# Fitting a minibinder to the helical face of a TPR protein

The surface that the binder covers is a helical face near the C-terminal end of the target sequence, where tyrosines, leucines and alanine lie among lysines, glutamines and glutamate. The target is a tetratricopeptide repeat (TPR) protein from Pedobacter cryoconitis, possibly a single domain of it.

Target sequence: MLLFILCRPGLAQYVIKEADARYELLDYRKAIDLYEQAYKKKASLHAVERLAECNTRIEDYKQAESWYAIAVIMPDAAISDHLNYAKALQNNAKYSEAKAEYLKYAYSQEV

Starting minibinder, 90 residues: QLTEPERIVERSREGVRVILFLSEAMLRFGPPMYDVAEEVAEMLLRQQRRLERRARRLGSREAERALRAGTRAAERALREARRRLRRARR

In silico complex, binder last:
């Protein structure tokens, strides 16, 4: 409860910095809360990727999948987001969908 | 700044890591993952062999050795995963 009060409106970049600090301390649940607040103020790929990563770390594979699904459609998505999305889909037993994302990664590696 | 042979080696290392991961995924997740992992790993392995040929054309013996070592490691991991799966079926 009180941790949610520490985030101030209009301070999105400070919220990201606090979230990153919590992430580095392996406090993933608090990092998730802060990254979600930052995302609500301004969507960014960094927040989305970190939310997906944190949810993976706490083994919330449904949430991890949902955040990677957002990451891969963002204009600045990295090819590694497709690989990580595939892994999240795999963890949720969505093997056909995981295959498609693995193949996107593999095709990006063609010479 | 990396030279072209160095870039090829780095790309190869990334591809090999993914092949090794998929080989383990076959064992961890079982039958539904077999076709997925096998198809993607074989595709990446074909790419690995193309990078090996490219390194040969560039004349870089160091890059060629590194790529060949990566190809062998990837092939070993896939063979070992397939062998373990055959034993588990018996």
């Amino acid at each position: 409860m009180l941790l949610f009060i520490l985030c101030r409106p209009g301070l999105a970049q400070y919220v990201i910095k606090e979230a990153d600090a919590r992430y580095e301390l392996l406090d993933y649940r608090k990092a998730i809360d802060l990254y979600e607040q930052a995302y609500k103020k301004k969507a960014s790929l960094h927040a989305v990727e970190r939310l997906a990563e944190c949810n993976t770390r706490i083994e919330d594979y449904k949430q991890a999948e949902s955040w990677y699904a957002i990451a891969v459609i963002m204009p600045d998505a990295a090819i590694s987001d497709h690989l990580n999305y595939a892994k999240a889909l795999q963890n949720n037993a969505k093997y056909s969908e995981a295959k498609a994302e693995y193949l996107k990664y593999a095709y990006s590696q063609e010479v | 700044q990396l030279t072209e042979p160095e870039r090829i080696v780095e790309r190869s290392r990334e591809g090999v890591r993914v092949i090794l991961f998929l080989s383990e995924a076959m064992l961890r997740f079982g039958p539904p993952m077999y076709d997925v992992a096998e198809e993607v790993a074989e595709m990446l392995l074909r790419q690995q062999r193309r990078l090996e040929r490219r390194a040969r054309r560039l004349g870089s013996r160091e890059a060629e050795r590194a790529l060949r070592a990566g190809t062998r490691a990837a092939e070993r991991a896939l063979r070992e995963a397939r062998r373990r799966l055959r034993r588990a079926r018996r």

The binder's first helix lies against target Leu83, Lys87, Gln90, Tyr102 and Tyr105, while its second follows the target from Tyr95 to Val111. All structures and outcomes described here come from model predictions rather than experiments. Each variant edits the template, meaning the best binder so far, and its edits carry forward only if it becomes the new template.

## The target's C-terminal end and the binder's second helix

Variant 1, R50G, is predicted to be probably indistinguishable from the template. Binder Arg50 forms a salt bridge with target Glu110, whereas glycine only grazes target Val111, and binder Arg54 loses its packing there. These peripheral contacts appear dispensable.

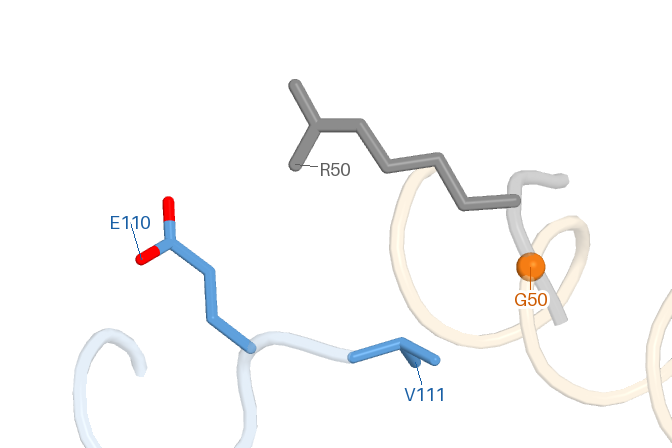
R50G is shown near target Glu110 and Val111, with the old side chain gray, the new residue orange and target residues blue. Dashes in these pictures mark polar contacts in a single prediction; a bond that most other predictions lack is treated as absent in the text.

Variant 2, Q47D, is likely a large setback in the model. Binder Gln47 rests against target Gln109 and Glu110, but the variant cannot be placed reliably. One plausible cause is repulsion between the new aspartate and that glutamate.

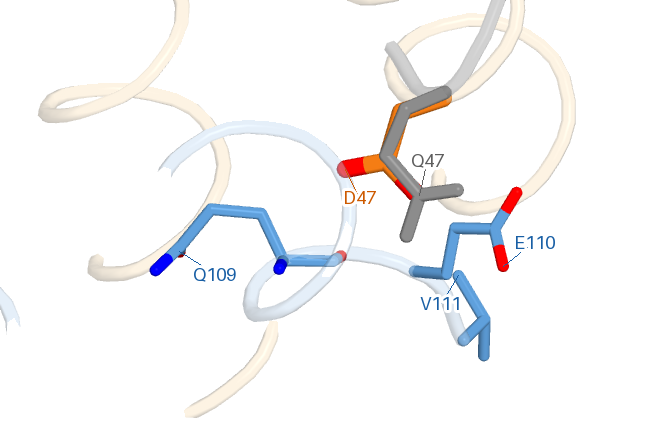
Q47D is laid onto the template's pose beside target Gln109, Glu110 and Val111.

Variant 3 combines M33T and V36R, which on this prediction would make binding much weaker. Binder Met33 covers target Gln90 and Tyr95, and binder Val36 meets target Lys99. The new arrangement is uncertain. Threonine's shorter reach or arginine's positive charge beside the lysine could be responsible.

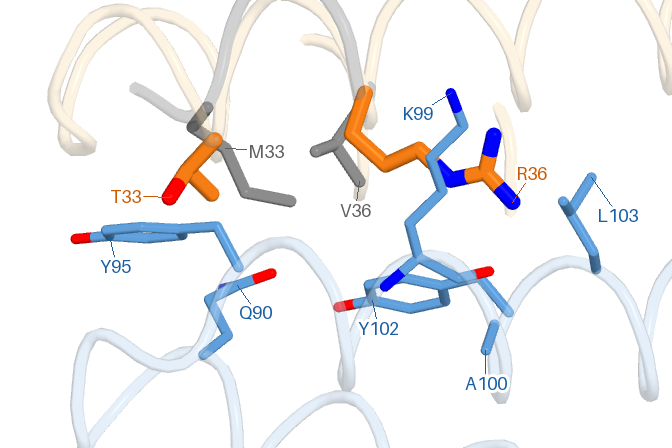
M33T and V36R are laid onto the template's pose near target Gln90, Tyr95 and Lys99.

Variant 4, R11T, is modelled as probably level with the template. Arg11, on the binder's first helix, only brushes the target's last three residues, and threonine brushes just target Gln109. There seems little to lose here.

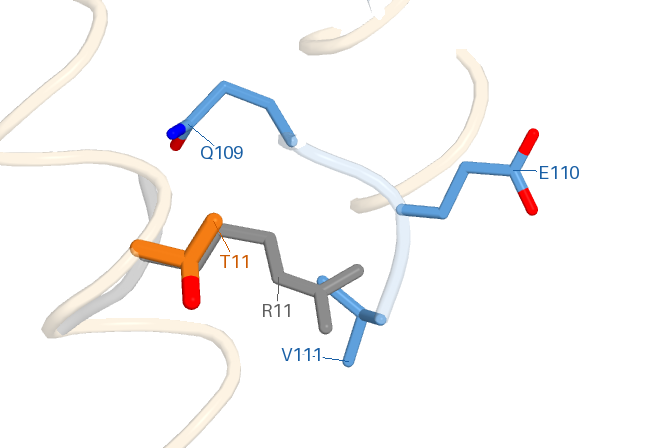
R11T is shown with target Gln109, Glu110 and Val111.

Variant 5, Q47V, is likely a large improvement in predicted binding and becomes the template. Valine packs against the same target residues as glutamine, Gln109 and Glu110. A compact nonpolar group may cover their methylene groups without the cost of burying an amide. Elsewhere, binder Val36 gains contact with target Tyr102, while binder Arg50 loses its salt bridge and Arg54 its packing.

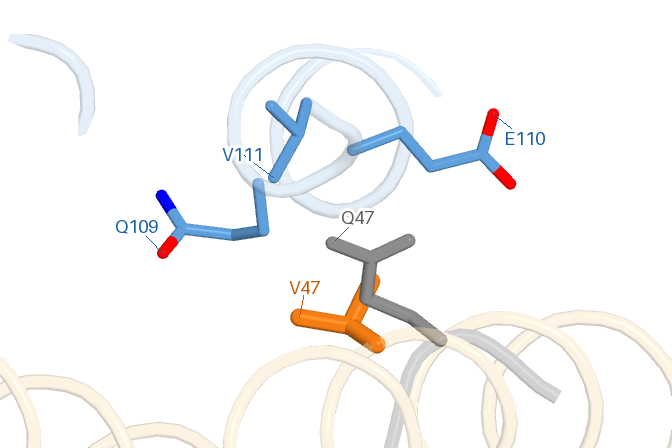
Q47V is shown with target Gln109, Glu110 and Val111.

## From target Gln90 to Lys99

Variant 6 pairs F29L with R50N, and on this prediction binding would be about the same. Binder Phe29 spans target Gln90 and Tyr95, while leucine keeps only Gln90. Asparagine gives up a faint contact with target Glu110. A new hydrogen bond from binder Arg11 to target Gln109 may offset these losses.

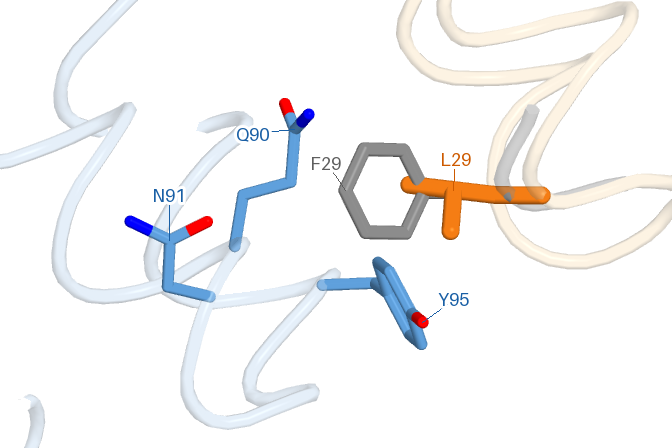
F29L is shown with target Gln90, Asn91 and Tyr95.

Variant 7, E14S with F29S, is predicted to bind far more loosely than the template. Binder Ser14 preserves glutamate's hydrogen bond to target Tyr105 but not its packing. Binder Ser29 leaves target Tyr95 and scarcely reaches Gln90. Lost surface coverage is a reasonable explanation, though the two edits cannot be separated.

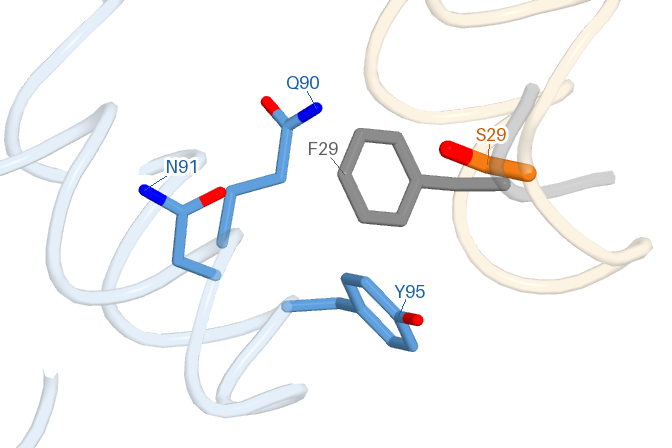
F29S is shown with target Gln90, Asn91 and Tyr95.

Variant 8, F29Y with M43S, is likely a wash in the model. Binder Tyr29 retains the ring's contacts and adds a hydrogen bond to target Asn91. Binder Ser43 makes only glancing contacts, where methionine lies against target Ala106, Tyr107 and Glu110. A gain may cancel a loss, or both edits may matter little.

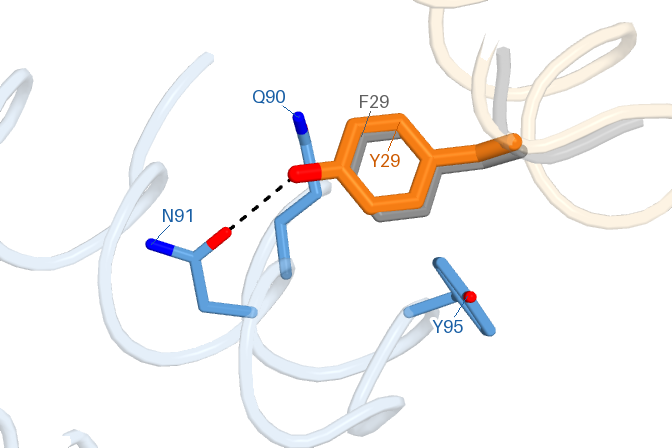
F29Y is shown with target Gln90, Asn91 and Tyr95.

Variant 9 carries R28K and E39Y, which on this prediction would weaken binding greatly. Binder Arg28 hardly reaches target Asn91, whereas binder Glu39 forms a salt bridge with target Lys99. No dependable pose emerges for the variant. Removing the charge pair seems the likelier cause, since the other edit is conservative.

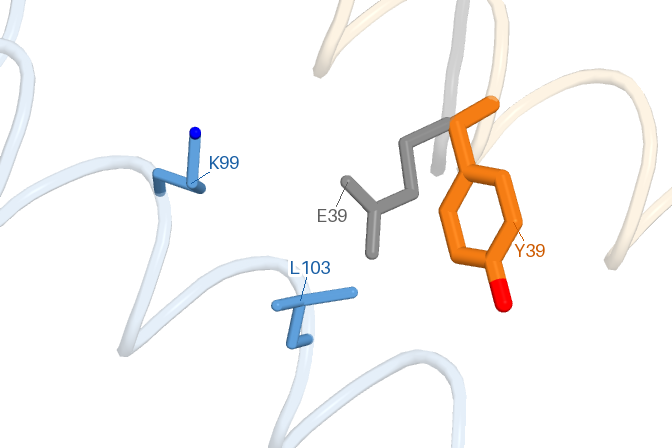
E39Y is shown with target Lys99 and Leu103.

Variant 10, F29L with R46M, is modelled as probably looser than the template. Here binder Leu29 only skims target Tyr95, giving up phenylalanine's packing. Binder Met46 grazes target Glu110, where arginine has no lasting contact. Losing the ring may outweigh new contacts from binder Arg11 and Phe21, although variant 6 tolerates the same leucine.

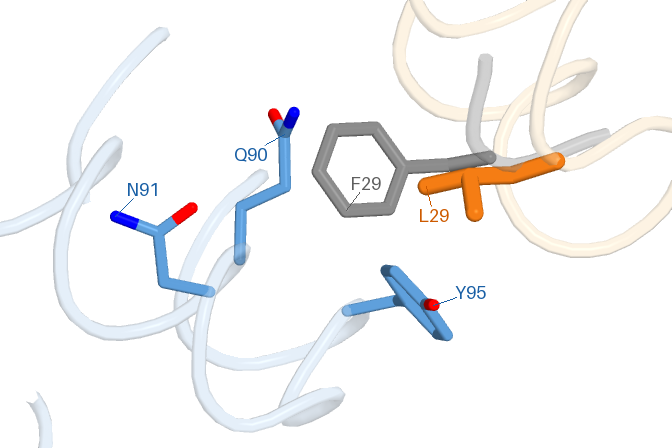
F29L is shown beside target Gln90, Asn91 and Tyr95.

## Around target Tyr95, Tyr102 and Tyr105

Variant 11, E14N with V40A, is likely a major setback for predicted binding. Binder Asn14 loses the hydrogen bond and packing with target Tyr105. Binder Ala40 falls short of target Tyr102 and Leu103, which valine covers. Either shortened side chain could leave the interface poorly filled.

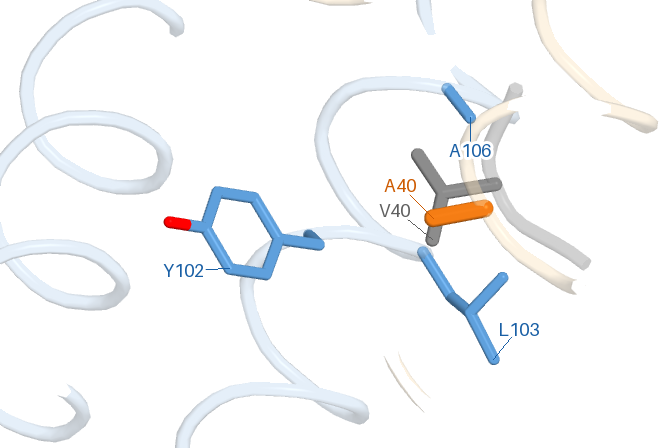
V40A is shown with target Tyr102, Leu103 and Ala106.

In variant 12, V36L would make binding weaker on this prediction. Leucine keeps valine's contacts with target Lys99 and Tyr102 and adds target Ala98. The contacts do not explain the decline, though the site may suit a smaller side chain.

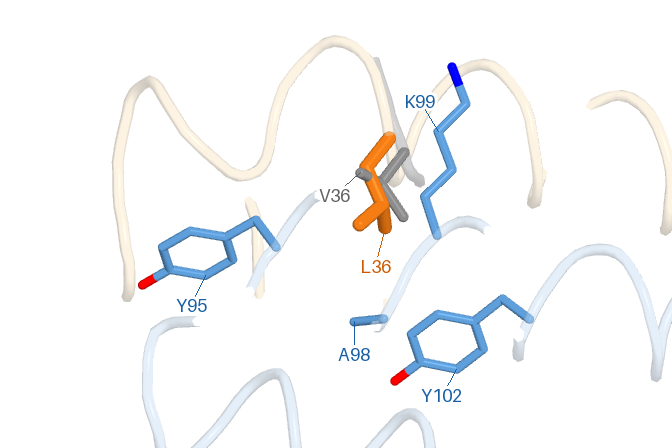
V36L is shown with target Ala98, Lys99 and Tyr102.

Variant 13, F21Y with R89A, is predicted to be probably tighter and becomes the template. Binder Tyr21 keeps phenylalanine's packing against target Lys87 and adds a hydrogen bond to target Gln90. Position 89, on the binder's third helix, has no persistent target contact before or after. The added hydroxyl is thus the more plausible contributor, but it is not tested alone.

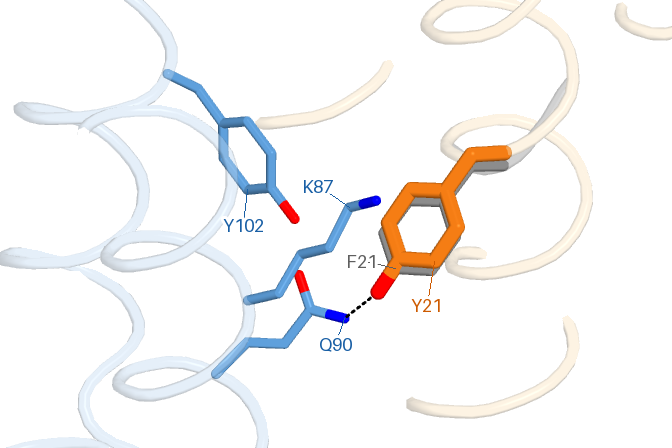
F21Y is shown with target Lys87, Gln90 and Tyr102.

Variant 14, F29S with V36E, is likely a severe setback, and the model finds no reliable placement. Serine removes the ring that covers target Gln90 and Tyr95, while glutamate puts a charge where valine meets target Lys99 and Tyr102. Any attraction to the lysine apparently fails to repay the lost nonpolar packing.

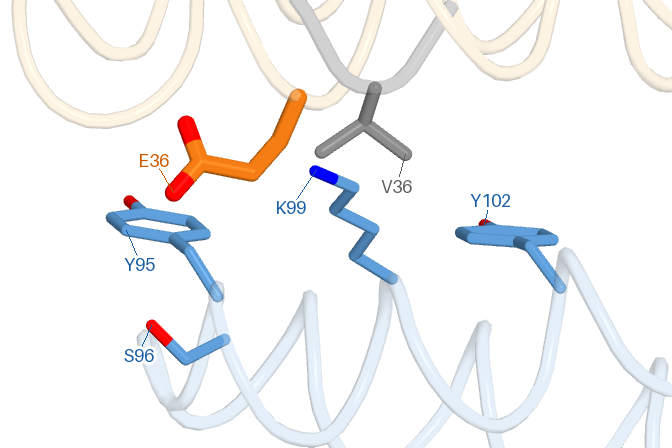
V36E is shown with target Tyr95, Lys99 and Tyr102.

In variant 15, P32H is expected to make binding weaker. Both proline and histidine rest on target Tyr95, so contacts alone give no reason. Proline's rigidity may help shape the start of the binder's second helix.

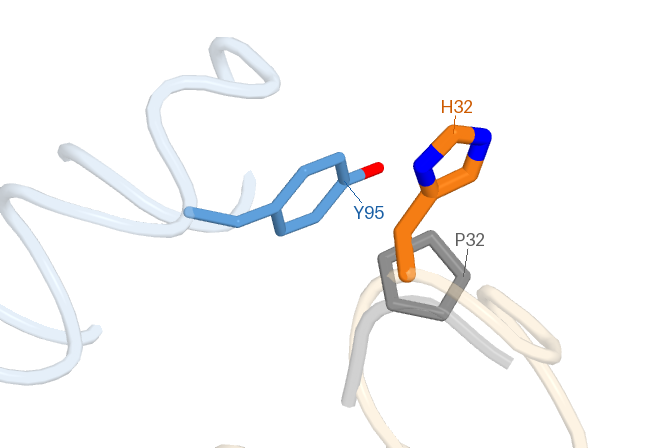
P32H is shown with target Tyr95.

Variant 16, E14Y with P32G, is computed to be probably looser than the template. Binder Tyr14 packs against target Leu83 and Tyr105 but lacks glutamate's hydrogen bond. Binder Gly32 nearly loses touch with target Tyr95, and a salt bridge from binder Asp35 to target Lys99 disappears. These losses or glycine's flexibility could account for the result.

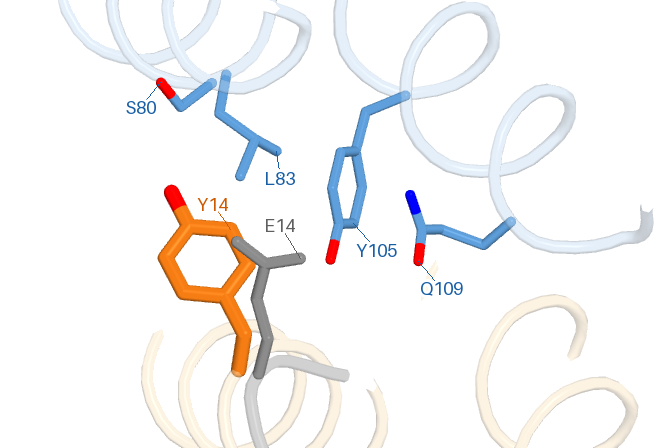
E14Y is shown with target Leu83 and Tyr105.

## The binder's first helix and the face along its second

Variant 17, R17N, is likely a wash for predicted binding. Neither arginine nor asparagine at this first-helix position holds a contact with the target, which fits the neutral outcome.

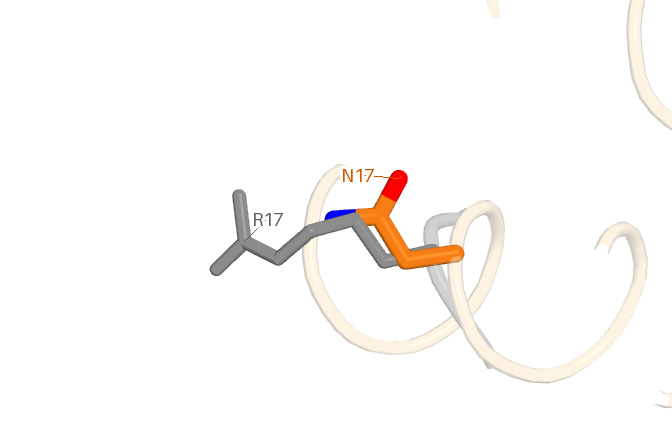
R17N is shown with no target residue near enough to draw.

Variant 18 joins M33L and V40M, which on this prediction would make binding far weaker. Binder Met33 lies on target Gln90 and Tyr95, and binder Val40 on target Tyr102 and Leu103. The variant's pose is uncertain. Because both edits stay nonpolar, shape is the suspect: leucine branches, and methionine may overfill valine's space.

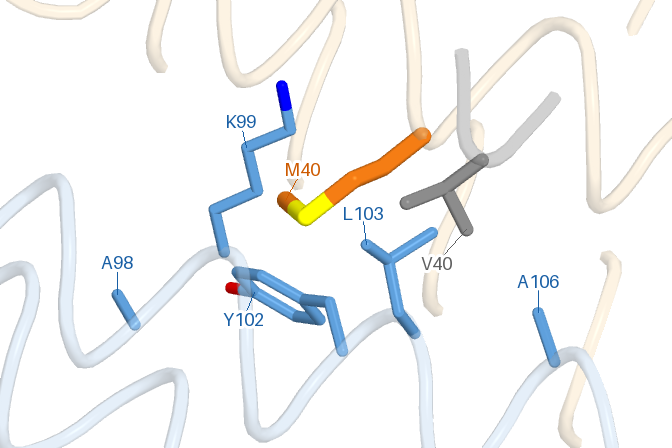
V40M is shown with target Tyr102, Leu103 and Ala106.

Variant 19, E39D with R50I, is modelled as probably tighter and becomes the template. Binder Asp39 keeps the salt bridge with target Lys99 and packs against that lysine instead of target Leu103. Binder Ile50 settles onto target Glu110, which the template's arginine only brushes. Binder Arg11 also gains contacts with target Gln109 and Val111, as does binder Val36 with target Tyr95. Either edit may underlie the closer fit.

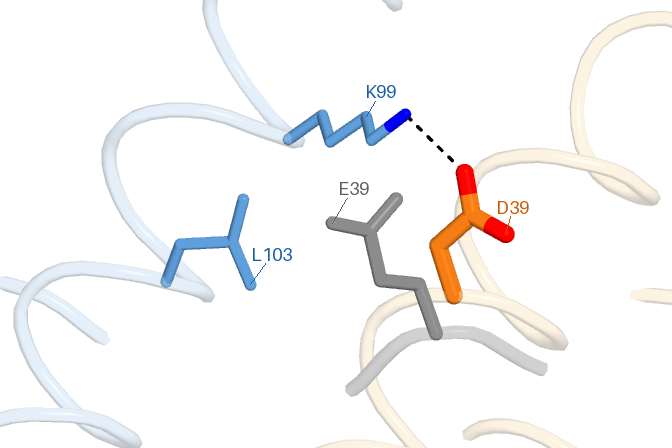
E39D is shown with target Lys99 and Leu103.

## The whole interface

The best design is variant 19, which carries F21Y, E39D, Q47V, R50I and R89A. It is predicted to be far better than the starting binder, and its interface is modelled with confidence.

Final sequence: QLTEPERIVERSREGVRVILYLSEAMLRFGPPMYDVAEDVAEMLLRVQRILERRARRLGSREAERALRAGTRAAERALREARRRLRRAAR

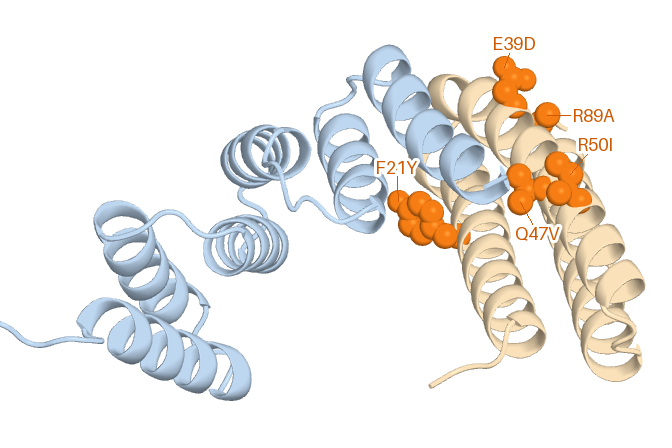
The final complex shows the target in pale blue, the binder in pale orange and side chains that differ from the start as orange spheres.

The predictions favor a closely fitted nonpolar strip along the target's tyrosines. Binder Val18, Leu22 and Leu44 belong to it, though no variant tests them. Valine is preferred to leucine at binder position 36, and proline to histidine at 32. Met33 and Val40 seem worth keeping, on the evidence of paired edits. The clearest single gain comes from valine at binder position 47, against target Gln109.

Around this strip, the favored binder has an aromatic ring at 29, tyrosine at 21 reaching target Gln90, glutamate at 14 against target Tyr105, and an acid at 39 for target Lys99. Aspartate there does best alongside isoleucine at 50. These preferences also rest on paired edits.

The predictions argue against aspartate at binder position 47 and, less directly, against charge at 36, serine at 29, tyrosine at 39 and resizing the side chain at 40.